# Interface replacements in a minibinder against a muconolactone Delta-isomerase family protein

The target is a muconolactone Delta-isomerase family protein from Streptomyces.

Target sequence: MDYDNRRSPRRCSPPPSTSASPPASRSWRASPLQSTLRRDGWREYFVEFVLGDAGGLAPDQLADKWQQEAVAAGNAASAGLLRRLWLRPDGLPALGGWQATDRETLDRALEGLPMAPWLMRPVTHLDPHPSDPVEQAFAV

Starting binder sequence: GLSPNERLILLWRLGNRIQREFQTRPLDDAIEASRRLIEESGLTDDEKRAAYRVLRNLAPEKEARLAAQ

Structure prediction before any mutation:
């Protein structure tokens, strides 16, 4: 998933109504993923996706997994679980800002991702910072 | 000299860059730019085939014609 997923802070999450066309459609640039505003009562998690032992993953399998992972990220965002997705410059597959009702729910979602067998995924539970401008906008 | 993990990372990054071409360019330009990225990549034949599969999934009808040439 590319990081061209910019946000508008004041938008509520729209339903996942238009994962319509995979071509570079307006849905990608419209940052439909601002629909993944923080959900009241949900916990936030920073997830690092670190390539583990990739032995046995052939290039053609990687191409399939790459596509499947992109689709899975979109689905997670539409379900409200994935808020942000970033790439590291130094080559790890991704970093993600996630939310879920609890850690068990998050773990099930992460275990379902296509690349899960080849990734280590350290998880850090985060609390909102009171000086976070996004938190201050919601507190008003 | 790259390790297997390093080669997979390079291929993964190439896929991400191909996707970006489709997000930032008209379709035919994105296909042409992506084809050049793959051909100029220095990847092995197997890795290039994998990269062309990524391209096909993003623009299947036009990529299929390019691959058949």
């Amino acid at each position: 998933m590319d990081y061209d997923n910019r946000r508008s802070p004041r938008r509520c999450s729209p339903p996942p109504s238009t994962s319509a066309s995979p071509p570079a459609s307006r849905s990608w640039r419209a940052s439909p993923l601002q629909s993944t505003l923080r959900r009241d009562g949900w916990r936030e998690y920073f997830v690092e996706f670190v390539l583990g032992d990739a032995g046995g993953l052939a290039p053609d399998q990687l191409a399939d997994k790459w596509q499947q992972e992109a689709v899975a990220a979109g689905n997670a965002a539409s379900a409200g679980l994935l808020r942000r997705l970033w790439l590291r410059p130094d080559g790890l597959p991704a970093l993600g800002g996630w939310q879920a009702t609890d850690r068990e729910t998050l773990d099930r979602a992460l275990e379902g991702l296509p690349m899960a067998p080849w990734l280590m995924r350290p998880v850090t539970h985060l609390d909102p910072h009171p000086s976070d401008p996004v938190e201050q906008a919601f507190a008003v | 000299g790259l390790s297997p993990n390093e080669r997979l990372i390079l291929l993964w990054r190439l896929g991400n860059r191909i996707q970006r071409e489709f997000q930032t360019r008209p379709l035919d330009d994105a296909i042409e730019a992506s084809r050049r990225l793959i051909e100029e990549s220095g990847l092995t034949d197997d890795e290039k085939r994998a990269a062309y599969r990524v391209l096909r999934n993003l623009a299947p009808e036009k990529e299929a014609r390019l691959a058949a040439q």

All structures and outcomes described here are computed predictions for the binding interface, not measurements.

## A50Y/R53K

In binder helix 3, A50 rests against target P59, while R53 hydrogen-bonds to the target D60 backbone and forms a salt bridge with D64. A50Y/R53K is predicted to render the binder far less potent than the baseline, which is initially the starting design. No reliable binding geometry emerges. Tyrosine may be too large for the space beside P59, although the two replacements are not separated.

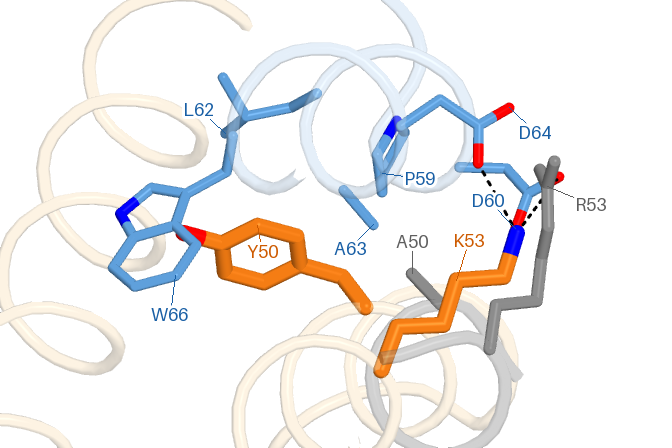
A50Y/R53K near target P59, D60 and D64, with old side chains in gray, new ones in orange and target residues in blue. Throughout, dashed lines are the polar contacts of just the one model drawn; a bond that most other predictions lack is treated as absent in the text.

## N16G

N16, in binder helix 1, hydrogen-bonds to target W66 and lies against L87. The complex bearing N16G is predicted to be looser than the baseline. The binder shifts, G16 only grazes target W66 and G91, and binder W12 loses target E69. Glycine probably leaves this site unfilled and may also weaken the helix.

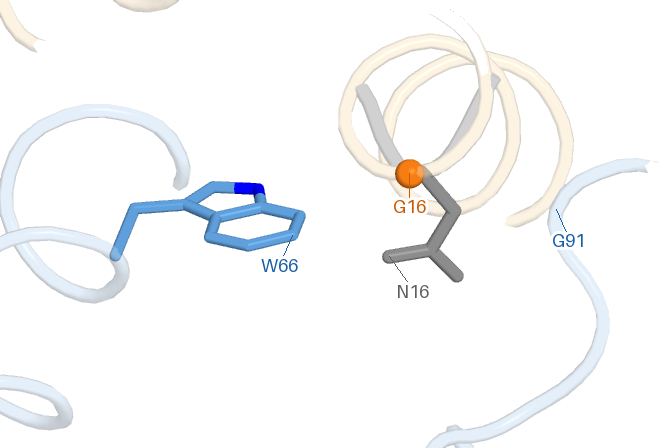
N16G near target W66 and G91, with the old binder superimposed on the new pose.

## Q19M

Binder Q19, in helix 1, lies against target W66. When Q19M is modeled, the complex is stabilized, and this mutant becomes the baseline. The binder repositions, with M19 still on W66. A flexible, nonpolar side chain plausibly suits the indole ring better than an amide does.

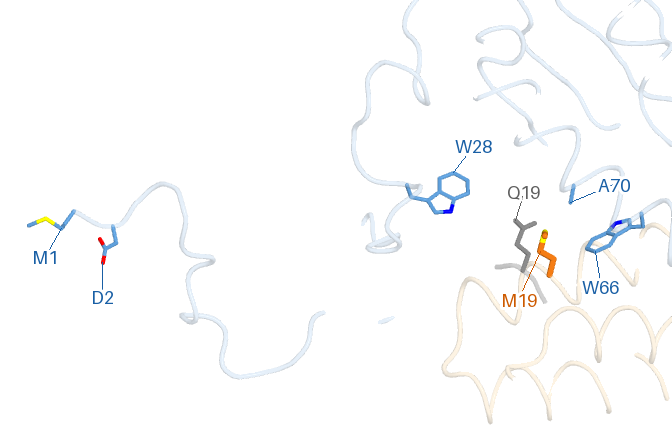
Q19M with target W28, W66 and A70.

## W12I/N16Y

Binder W12 contacts target L62, W66 and M115, and N16 retains its contacts with W66 and L87. W12I/N16Y improves predicted affinity, and both replacements are carried forward. In a shifted pose, I12 meets target L51, L62, W66 and L92. Y16 keeps the hydrogen bond and the L87 contact while also packing against W66, and binder V54 gains target Q67. Moving the aromatic bulk one helical turn along may fit this hydrophobic surface better, but neither replacement can be credited alone.

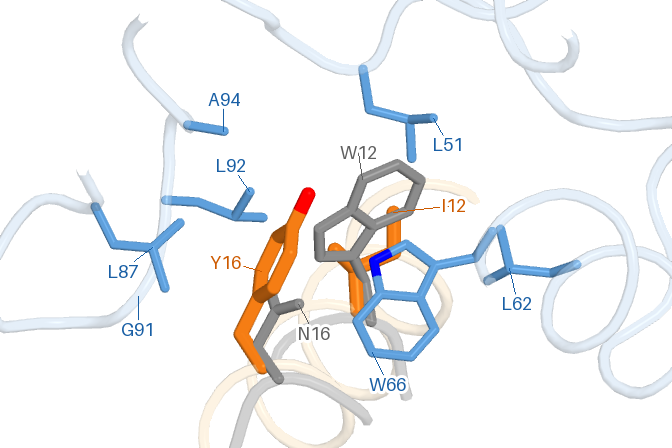
W12I/N16Y among target L51, L62, W66, L87 and L92.

## N5I/I9W/Y16A

In binder helix 1, N5 hydrogen-bonds to the backbone of target G52 and A54, I9 touches L92, and Y16 engages W66 and L87. N5I/I9W/Y16A is expected to make the binder much less potent. The mutant has no dependable docked position. Isoleucine cannot form the side-chain hydrogen bonds, tryptophan may crowd L92, and alanine removes the ring, so any of these could contribute.

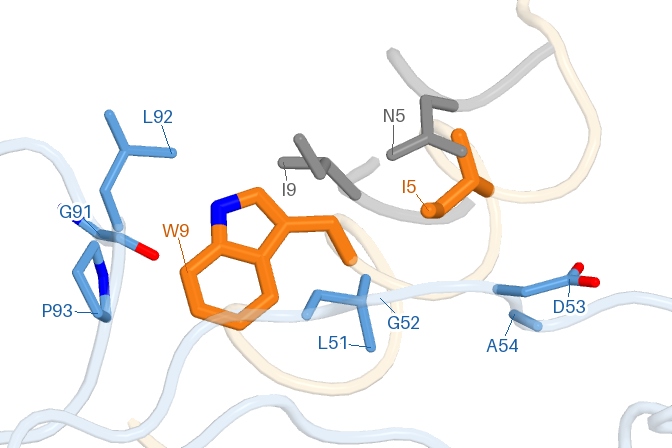
N5I/I9W near target G52, A54 and L92.

## E47Q

Binder E47, in helix 3, sits against target P59. With E47Q, the modeled complex is much looser than the baseline. Q47 still touches P59, although binder V54 loses target Q67. The contacts do not explain so large an effect. Because the two side chains are similar in shape, the negative charge may matter.

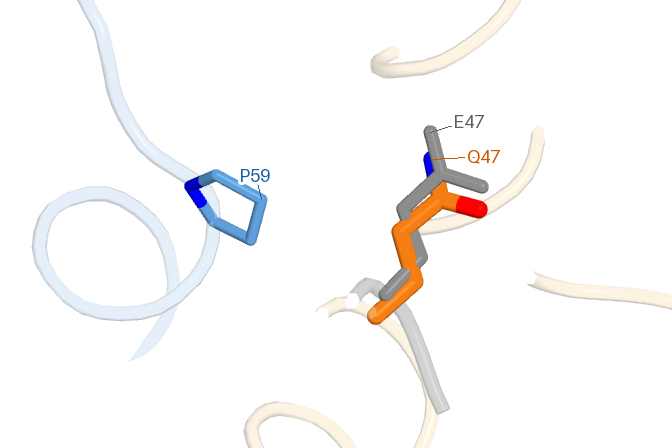
E47Q beside target P59.

## L11K/E47Q

Binder L11, in helix 1, contacts target P59 and L62, and E47 also touches P59. Modeling L11K/E47Q strongly destabilizes the complex, leaving its arrangement uncertain. Lysine would bring a charge to a nonpolar patch, but E47Q is already very unfavorable alone, so the cost of L11K is unknown.

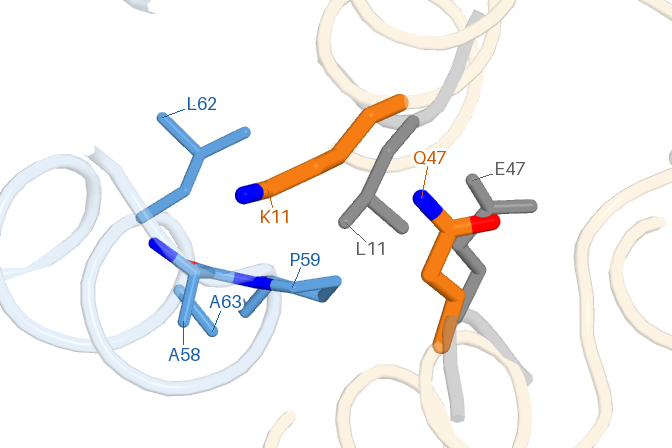
L11K/E47Q near target P59 and L62, with the mutant superimposed on the earlier design's pose.

## R20F/N57Q

R20, in binder helix 1, only brushes target L87, while N57, in helix 3, touches and hydrogen-bonds to target Q67. R20F/N57Q weakens predicted affinity. F20 finds no lasting partner, and Q57 preserves both interactions with Q67. An exposed phenyl ring or a longer amide could be responsible, but the contacts give no clear cause.

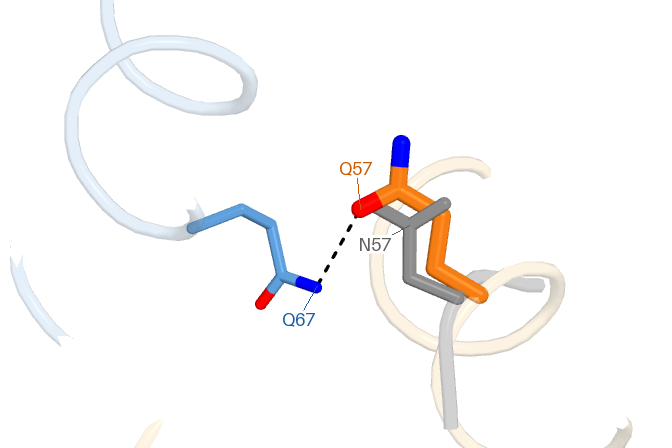
N57Q beside target Q67, with the old binder superimposed on the new pose.

## E47M/N57L

Binder E47 touches target P59, and N57 hydrogen-bonds to target Q67. E47M/N57L renders the binder far less potent in the prediction. Both new side chains touch the same partners, but leucine cannot make the hydrogen bond. Binder R53 gains target A63, and V54 loses Q67. As with E47Q, removing the charge at position 47 may be costly, though here a hydrogen bond goes too.

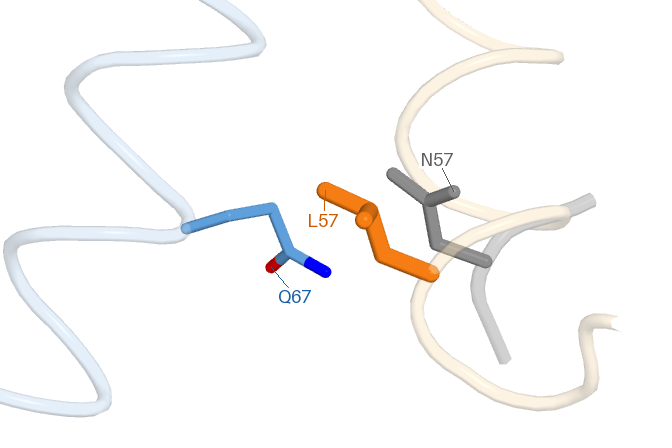
N57L beside target Q67.

## L8A/G15L/R35E

In binder helix 1, L8 contacts target A54 and L62, and G15 scarcely reaches W66. R35, in helix 2, has no persistent target contact. The complex bearing L8A/G15L/R35E is predicted to be tighter, and this mutant becomes the baseline.

L15 now packs against target A63 and W66, A8 only skims L51, A54 and L62, and E35 stays off the interface. As the binder shifts, its P4 gains target G55, its A50 gains D60, and its L11 loses L62. Leucine plausibly fills a gap beside W66 while alanine lets the helix resettle, but the individual contributions are unresolved.

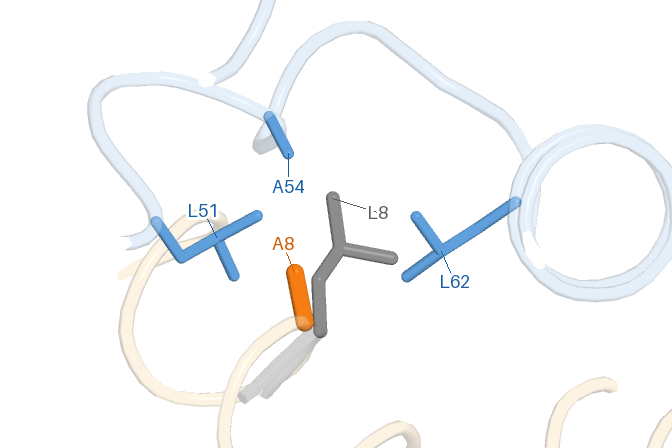
L8A near target L51, A54 and L62, with the old binder superimposed on the new pose.

## E32R/L58F

Neither binder E32, in helix 2, nor L58, in helix 3, contacts the target consistently. When E32R/L58F is modeled, the stability of the complex is essentially unaffected, so the baseline stands. The pose moves and F58 reaches target W66, while R32 remains unengaged. The extra contact may add little because helix 1 already covers W66.

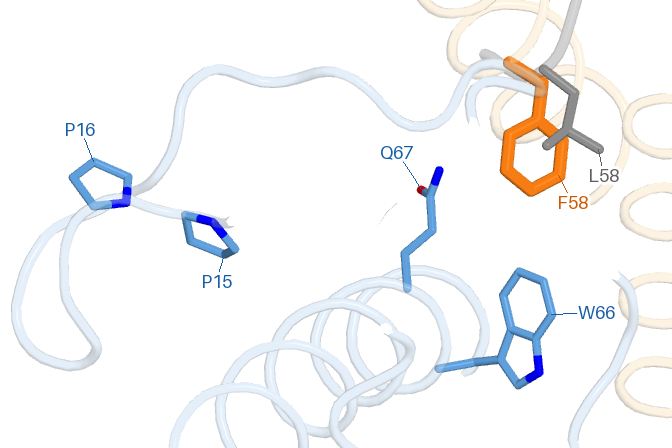
L58F near target W66 and Q67.

## Y16L

In the current baseline, binder Y16 packs against target W66, L87 and L92. Y16L lowers predicted affinity. L16 reaches the same residues from a shifted pose, so the identity of the partners does not explain the loss. The broad ring probably fills this site better than leucine, in keeping with the losses in the glycine and alanine mutants.

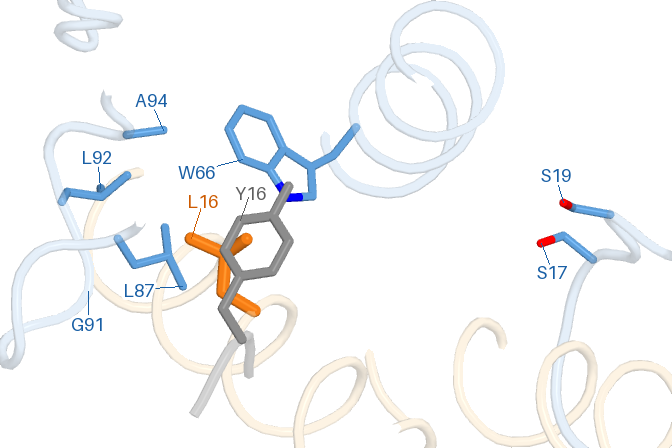
Y16L among target W66, L87 and L92.

## T44N/L58F

Binder T44, in a loop, and L58 both lack stable target contacts. T44N/L58F is predicted to leave the binder about as potent as the baseline and is not retained. N44 makes no regular contact, and F58 again meets target W66 in a shifted pose, with no evident benefit.

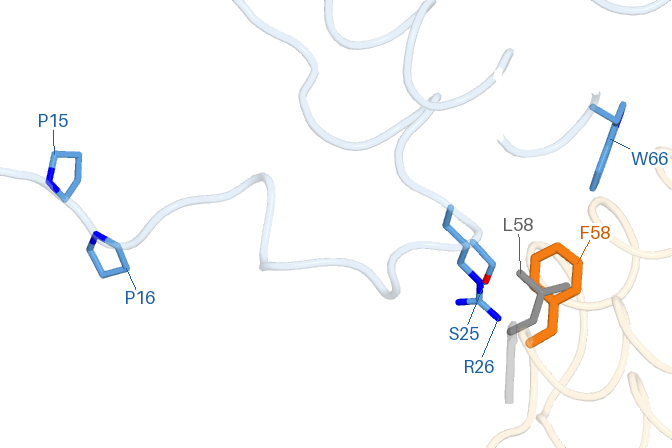
L58F near target P15, P16 and W66.

## R17A/E32R/R53S

Binder R17, in helix 1, and E32 have no regular target partners, whereas R53 forms salt bridges with target D60 and D64. The modeled complex bearing R17A/E32R/R53S is about as tight as the baseline, which is kept. None of the new residues engages the target steadily, the pose shifts, and binder A50 loses D60. The salt bridges appear dispensable, perhaps because water competes for these charges, although the other replacements could mask a cost.

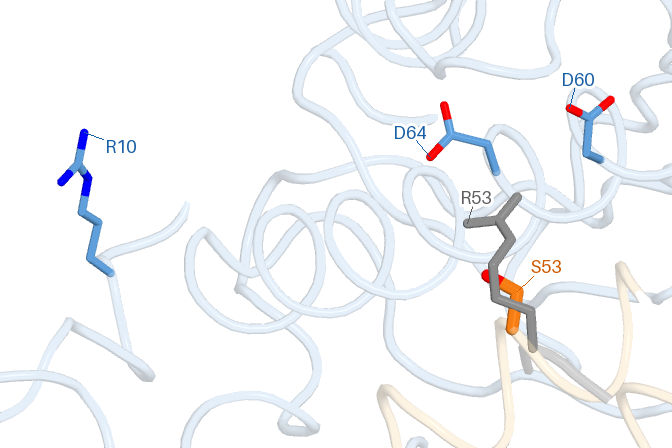
R53S near target D60 and D64.

## M19A/A50L/E61Y

Binder M19 contacts target W66, A50 contacts P59 and D60, and E61, in helix 3, forms a salt bridge with target R11. When M19A/A50L/E61Y is modeled, the complex is greatly destabilized. No credible pose is found. As in the A50Y mutant, a larger residue at position 50 may clash, but reduced packing on W66 and removal of the salt bridge are also possible causes.

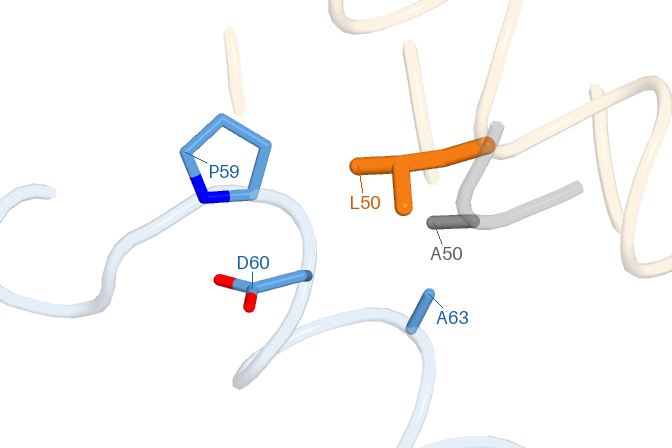
A50L near target P59, D60 and A63.

## L58M/E63R

In binder helix 3, L58 has no settled partner, and E63 lies near the like charge of target D2. L58M/E63R leaves predicted affinity about as it is and is not carried forward. The binder shifts, M58 lightly touches target Q67, and R63 forms no lasting contact. The repulsion from D2 is therefore probably minor.

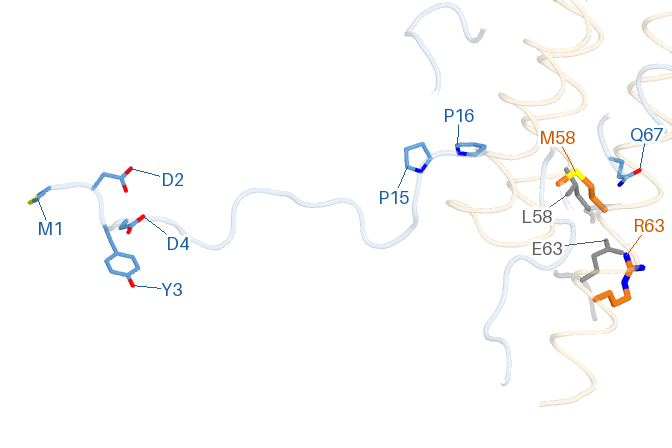
L58M/E63R near target D2, Y3 and Q67.

## L58N/A59G

Binder L58 and A59, both in helix 3, make no sustained target contact. L58N/A59G is computed to render the binder neither more nor less potent, and the baseline is unchanged. In a shifted pose, N58 makes a backbone hydrogen bond with target S25 and touches W28, while G59 stays unengaged. Binder M19 gains target W28 and F22 gains A24 and S25, but N57 loses its hydrogen bond to Q67. These changes may offset one another.

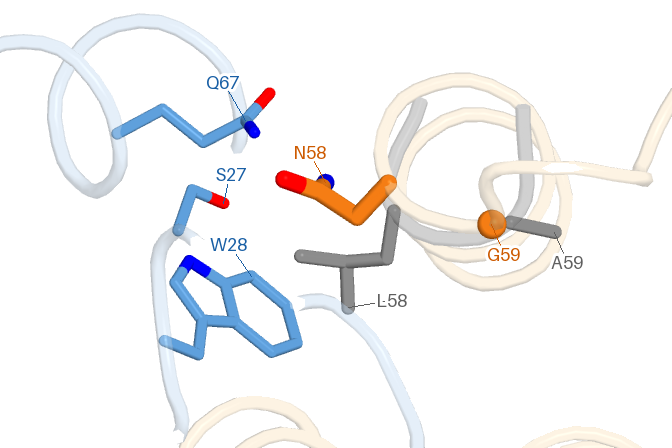
L58N/A59G near target S27, W28 and Q67, with the old binder superimposed on the new pose.

## Final design

The best design carries L8A/W12I/G15L/N16Y/Q19M/R35E. It is predicted to bind far better than the starting design, and its interface is modeled with confidence.

Final binder sequence: GLSPNERAILLIRLLYRIMREFQTRPLDDAIEASERLIEESGLTDDEKRAAYRVLRNLAPEKEARLAAQ

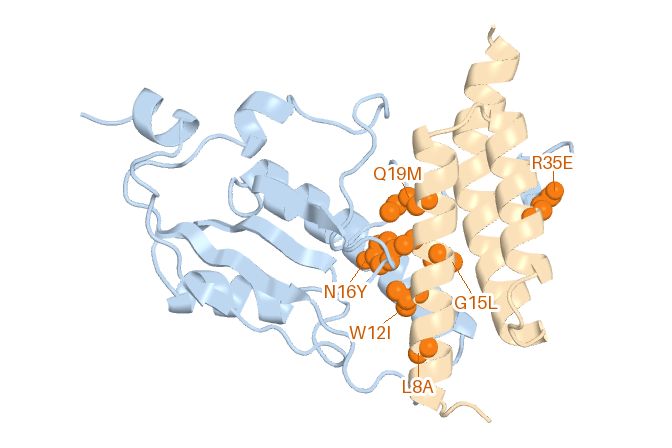
The whole final complex, with the target in pale blue, the binder in pale orange and side chains that differ from the start as orange spheres.

## What the predictions favor

The predictions favor a nonpolar face on binder helix 1 that covers target W66 and nearby L62, A63, L87 and L92. This face has branched aliphatic residues at 12 and 15, tyrosine at 16 and methionine at 19, with a small residue accepted at 8. Only the preferences at 16 and 19 are supported by single replacements. Binder I9 and L11 extend the face to target L92 and P59, and N5 hydrogen-bonds to the backbone of G52 and A54.

On helix 3, the models favor glutamate at 47 beside target P59. Less certainly, they favor a small residue at 50 and asparagine at 57 to pair with target Q67. Binder R53 and E63 appear replaceable, and added contacts from position 58 bring no predicted gain. The changes to avoid are neutralizing E47, shrinking Y16 and, on evidence from combined replacements only, enlarging A50.